User: The target is the polymerase nucleotidyl transferase domain-containing protein from Candidatus Marsarchaeota.

Target sequence: MVKAKSAIESQKRMAEVAKQIVEKVSEHFPIIEVRVFGSRARGDYLDTSDLDLIFVFEKLDAPKIELVQKISRFIKGNVDFLVMQKDEAQNSALVKSSKLLWDKQKGFDLTVFEC

Starting nanobody sequence: QVQLQESGGGLVQAGGSLRLSCAASGFTVSNNAVGWYRQAPGKEREFVAAINSGGDTEYADSVKGRFTISRDNAKNTVYLQMNSLKPEDTAVYYCAALFLRRGIYGFYWGQGTQVTVSS

Model: Every structure and binding effect described here is a prediction, not a measurement.

User: Numbering each chain sequentially, is predicted binding gained or reduced with the binder edit L98Y?

Model: Reduced. L98, in CDR3, rests against the target's helix residues V68 and Q69 and its strand residue F81. The mutant has no reliable pose, so its contacts are unknown, but tyrosine may be too bulky for this space. The starting design remains the template, the best design so far.

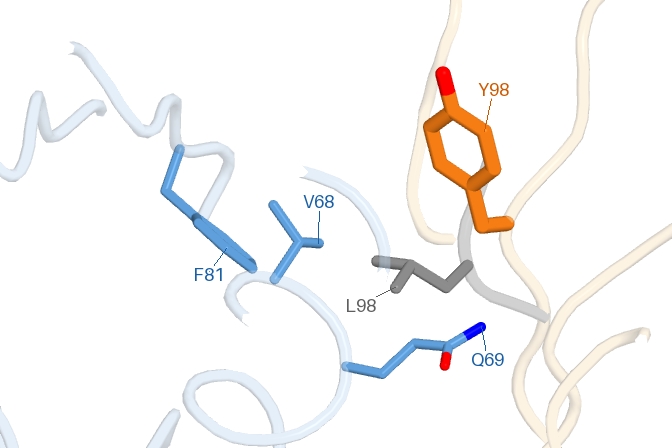
L98Y overlaid on the template's pose, with the old side chain gray, the new one orange and target V68, Q69 and F81 blue. Each close-up shows one of several predicted models, with close polar atoms joined by dashes; the text goes by what most predictions agree on, which may be fewer bonds.

User: Where does the G106K mutant land relative to the template?

Model: Below it in the predictions. G106, in CDR3, only grazes target V79 and D80. Lysine could in principle pair with that aspartate, but the mutant cannot be placed with confidence. The loop may need glycine's small size or flexibility.

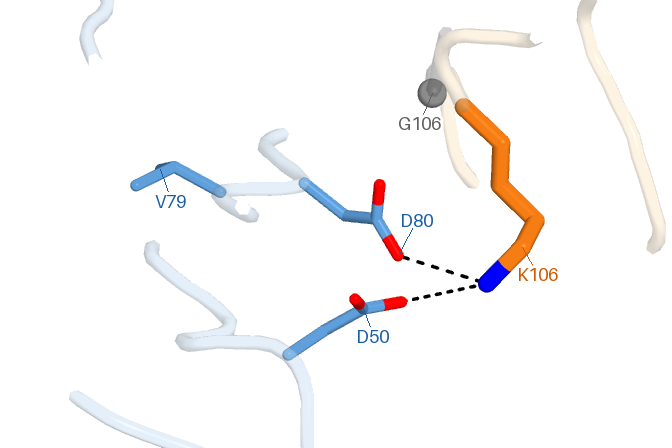
G106K beside target D50, V79 and D80.

User: Does Y105W compromise predicted binding relative to the template?

Model: Yes, it does. Y105, in CDR3, lies against target I65 and V68, while its backbone hydrogen-bonds to the backbone of target F81. No dependable pose emerges with tryptophan, whose larger ring may not fit that arrangement.

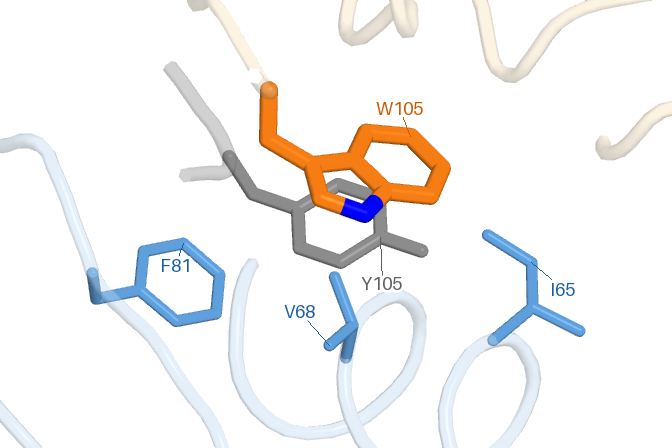
Y105W overlaid on the template's pose, with target I65, V68 and F81.

User: Compare the I104L mutant with the template: which is expected to bind more tightly?

Model: The template. I104, in CDR3, covers the target's strand residues F37, D80 and L82, whereas the mutant's placement is uncertain. Leucine is similarly hydrophobic but branches farther from the backbone, which suggests that shape matters here.

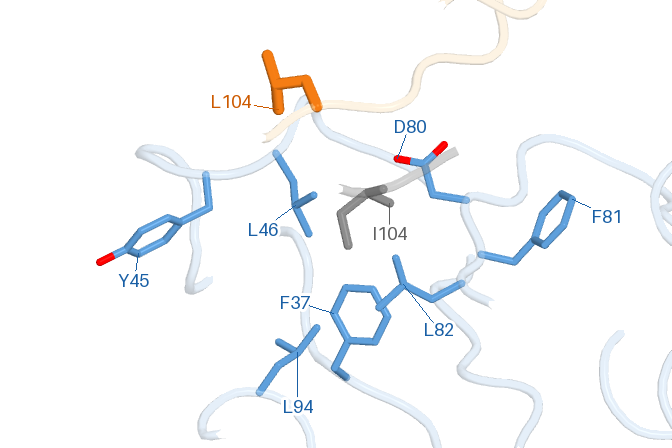
I104L overlaid on the template's pose, with target residues including F37, D80 and L82.

User: Is the A33Y mutant predicted to bind worse than the template?

Model: No, better. A33, in CDR1, touches target Q69, and tyrosine keeps that contact, with target S72 also within reach. Its ring probably covers more of the helix surface than alanine's methyl group can. This mutant becomes the template.

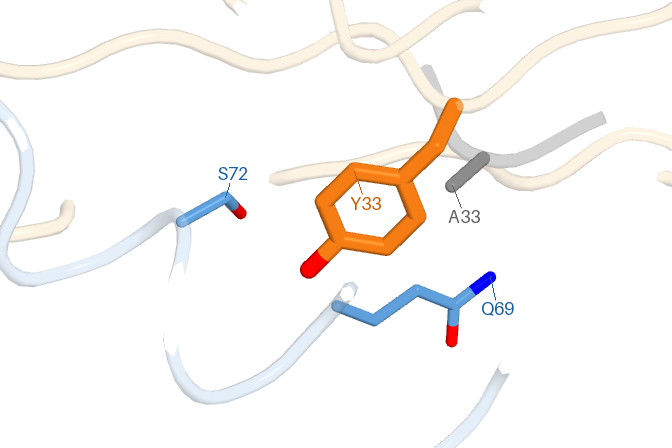
A33Y beside target Q69 and S72.

User: Is modelled binding gained or reduced with Y105I?

Model: Greatly reduced. Tyrosine meets target I65, V68 and F81, but isoleucine yields no trustworthy pose. Since tryptophan also falls short, hydrophobicity alone seems insufficient, and the site may need a flat ring of tyrosine's size.

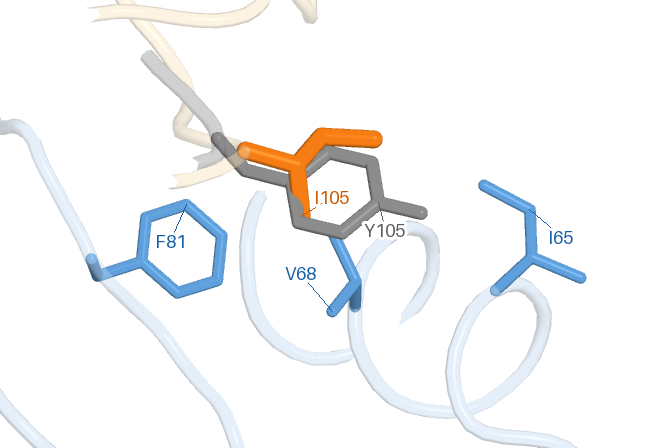
Y105I overlaid on the template's pose, with target I65, V68 and F81.

User: Where does the E58D mutant land against the template?

Model: Above it in predicted binding. E58, in CDR2, forms a salt bridge with target R73. Aspartate keeps the bridge and also nestles against the arginine, so the shorter side chain may give a snugger fit with the same charge. The template now carries A33Y/E58D.

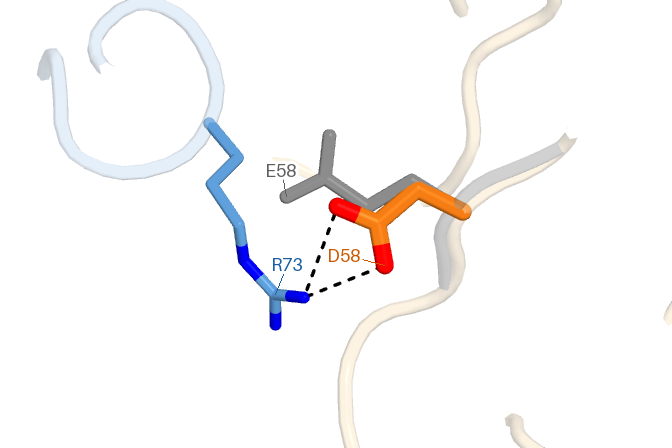
E58D beside target R73, with the earlier binder overlaid on the new pose.

User: Does G106R compromise computed binding?

Model: Yes. Where glycine scarcely meets the target, arginine lies against target D80 and forms a salt bridge with it. However, binder I104 trades its contact with target D80 for L82, and binder L98 loses target F81. The new charge pair apparently does not repay the disturbance to its neighbors.

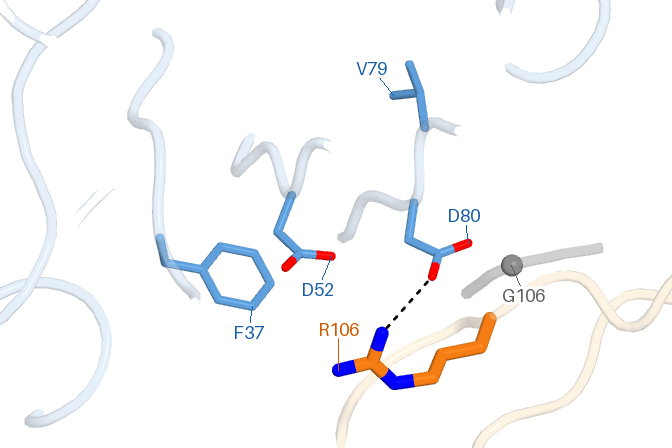
G106R beside target F37, D52, V79 and D80.

User: Between the L98K mutant and the template, which is predicted to bind more tightly?

Model: The template, by a wide margin. Leucine sits among target V68, Q69 and F81, and the lysine mutant has no convincing pose. Burying a charge in this largely nonpolar patch is probably costly.

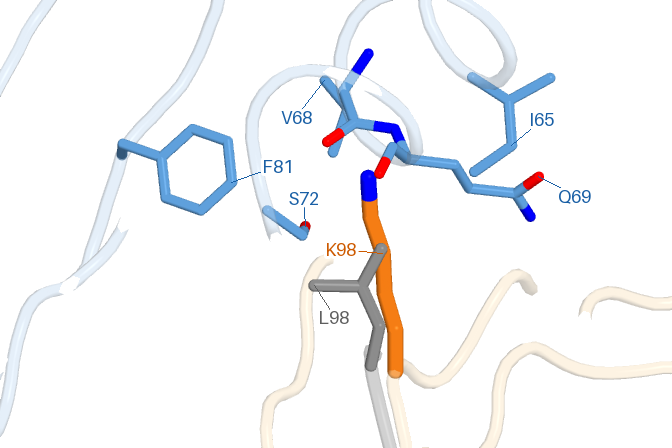
L98K overlaid on the template's pose, with target I65, V68, Q69, S72 and F81.

User: Is the Y59F mutant expected to bind worse than the template?

Model: No, it is about equivalent. Y59, in CDR2, hydrogen-bonds to target R73 through its backbone, and phenylalanine does the same, so the hydroxyl looks dispensable. Elsewhere, binder framework residue E44 gains contact with target G77 but approaches the like-charged target D50. The template keeps Y59.

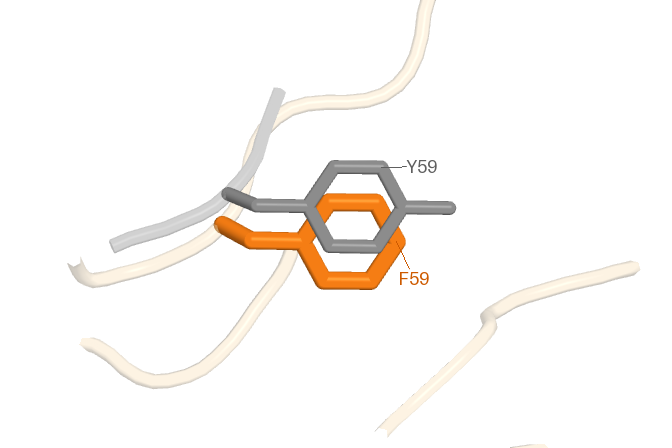
Y59F, with no target residue close enough to be drawn.

User: Is predicted binding gained or reduced with D58Y?

Model: Reduced. Tyrosine still leans on target R73 but cannot keep the salt bridge. Binder Y33 also loses target S72, binder E44 loses target V17, and binder R45 loses its backbone hydrogen bond with target G77. An acid at position 58 may help seat the wider interface.

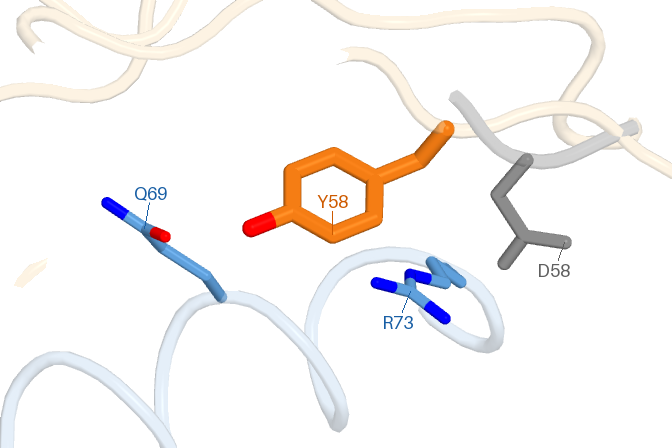
D58Y beside target Q69 and R73.

User: Where do the predictions put G106L relative to the template?

Model: Below it. The pose shifts, and leucine just brushes target D44 instead of V79 and D80. Binder R45, I104 and Y105 gain contacts with target G77, L82 and K64, respectively, but binder L98 loses target F81, and I104 loses target F37 and D80. With lysine and arginine also worse, there seems to be little tolerance for a large side chain.

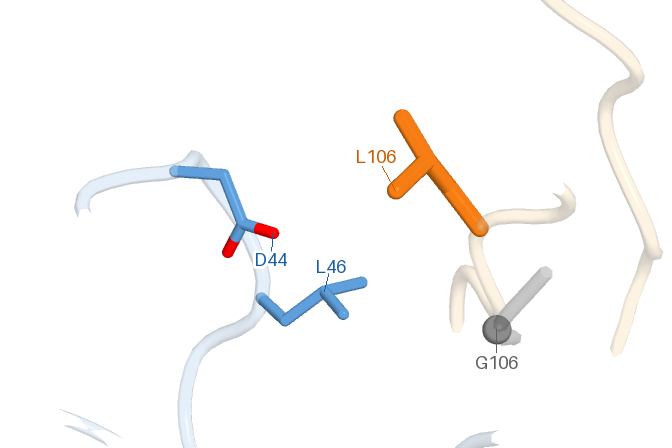
G106L beside target D44 and L46, with the earlier binder overlaid on the new pose.

User: Does Y33K compromise modelled binding relative to the template?

Model: Yes, severely. Y33 rests on target Q69 and S72, while the lysine mutant cannot be reliably positioned. Lysine lacks the broad ring, and its charge may be unwelcome near target R73.

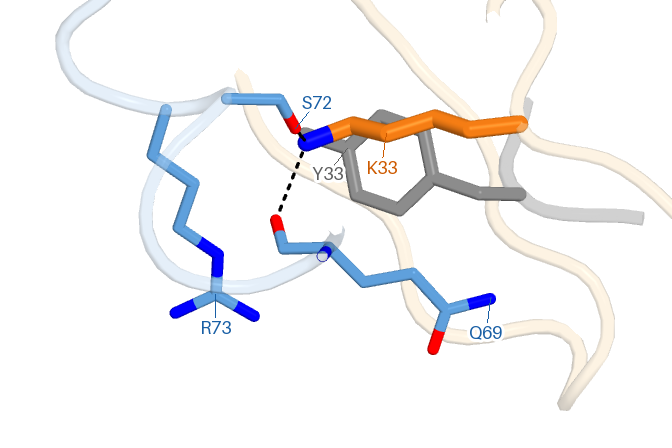
Y33K beside target Q69, S72 and R73.

User: Compare I104E with the template: which has the tighter predicted binding?

Model: The template, by far. Its isoleucine contacts target F37 and D80, and glutamate leaves the pose unresolved. A likely reason is that it removes hydrophobic surface while bringing a negative charge toward D80.

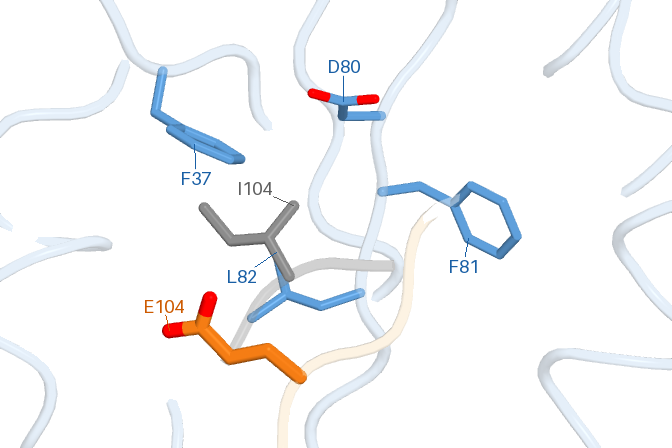
I104E overlaid on the template's pose, with target F37, D80, F81 and L82.

User: Is the N52L mutant computed to bind worse than the template?

Model: No, far better. N52, in CDR2, hydrogen-bonds to target Q69 in the starting design but hardly reaches it in the current template. Leucine settles against Q69, and neighboring binder S53 gains backbone and side-chain hydrogen bonds to the same residue. Leucine may supply the packing while letting serine satisfy the glutamine's polar end. The template now carries A33Y/N52L/E58D.

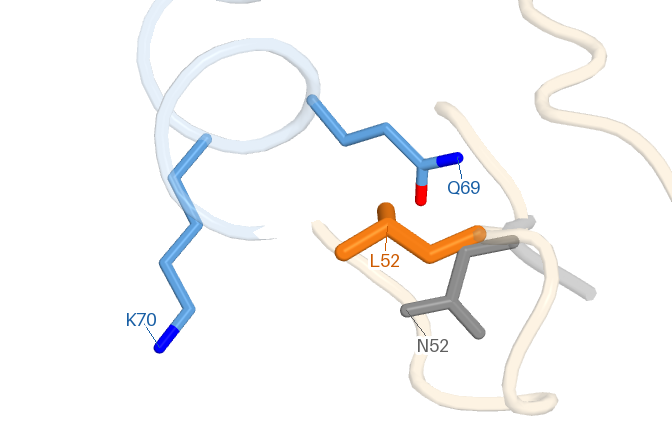
N52L beside target Q69 and K70.

User: Is expected binding gained or reduced with I104H?

Model: Reduced. Histidine keeps isoleucine's contacts with target F37 and D80, adds target L82 and hydrogen-bonds to D80. Binder R101 also gains a salt bridge with D80. These added contacts do not explain the decline, though partly burying a polar ring could carry a cost.

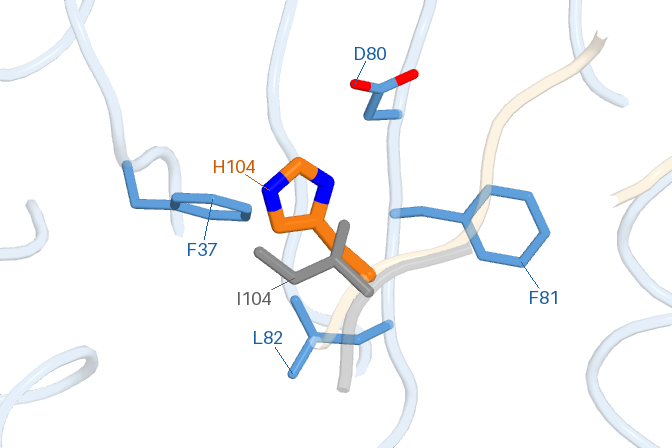
I104H beside target F37, D80, F81 and L82.

User: Where does the R102H mutant land relative to the template?

Model: On par in predicted binding. Neither side chain at this CDR3 position holds a lasting contact with the target, which probably explains the tolerance. Binder R101 gains a salt bridge with target D80, and binder I104 reaches target F81, without evident benefit. The template keeps R102.

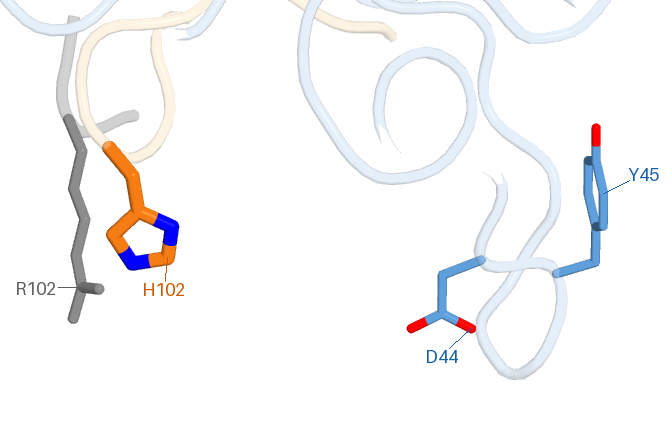
R102H with target D44 and Y45.

User: Which design ranks highest overall?

Model: The A33Y/N52L/E58D mutant, which has a confidently modelled interface and is predicted to bind far better than the starting design.

Its sequence: QVQLQESGGGLVQAGGSLRLSCAASGFTVSNNYVGWYRQAPGKEREFVAAILSGGDTDYADSVKGRFTISRDNAKNTVYLQMNSLKPEDTAVYYCAALFLRRGIYGFYWGQGTQVTVSS

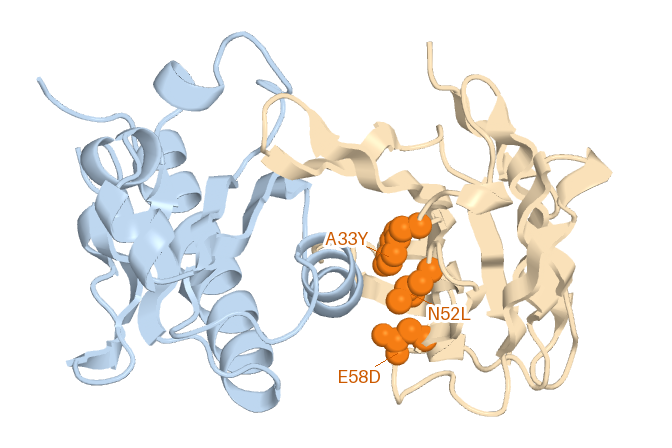
The whole final complex, with the target pale blue, the binder pale orange and the A33Y/N52L/E58D side chains as orange spheres.

User: What does this target want from a binder?

Model: Along the target helix bearing Q69, S72 and R73, the predictions favor close packing with well-placed polar partners. On the binder, that means tyrosine at 33, leucine at 52 beside the hydrogen-bonding S53, and an acid at 58, preferably aspartate, to meet target R73.

In CDR3, they favor particular hydrophobic shapes: L98 against target Q69 and F81, I104 against target F37 and D80, and Y105 against target I65 and V68, followed by glycine at 106.

Other modelled contacts go untested by edits. Binder F107 lies on target S72 and I75, while framework residues Y37, E44, R45 and F47 engage target S72, R13, G77 and R73, respectively. Binder position 59, which binds through its backbone, tolerates phenylalanine, and position 102 tolerates histidine.

The predictions argue most strongly against lysine at 33 or 98, glutamate at 104 and isoleucine at 105. They also disfavor added bulk at 98, 105 or 106, losing the acid at 58, and even the conservative I104L. As G106R and I104H show, an extra salt bridge or hydrogen bond need not improve predicted binding.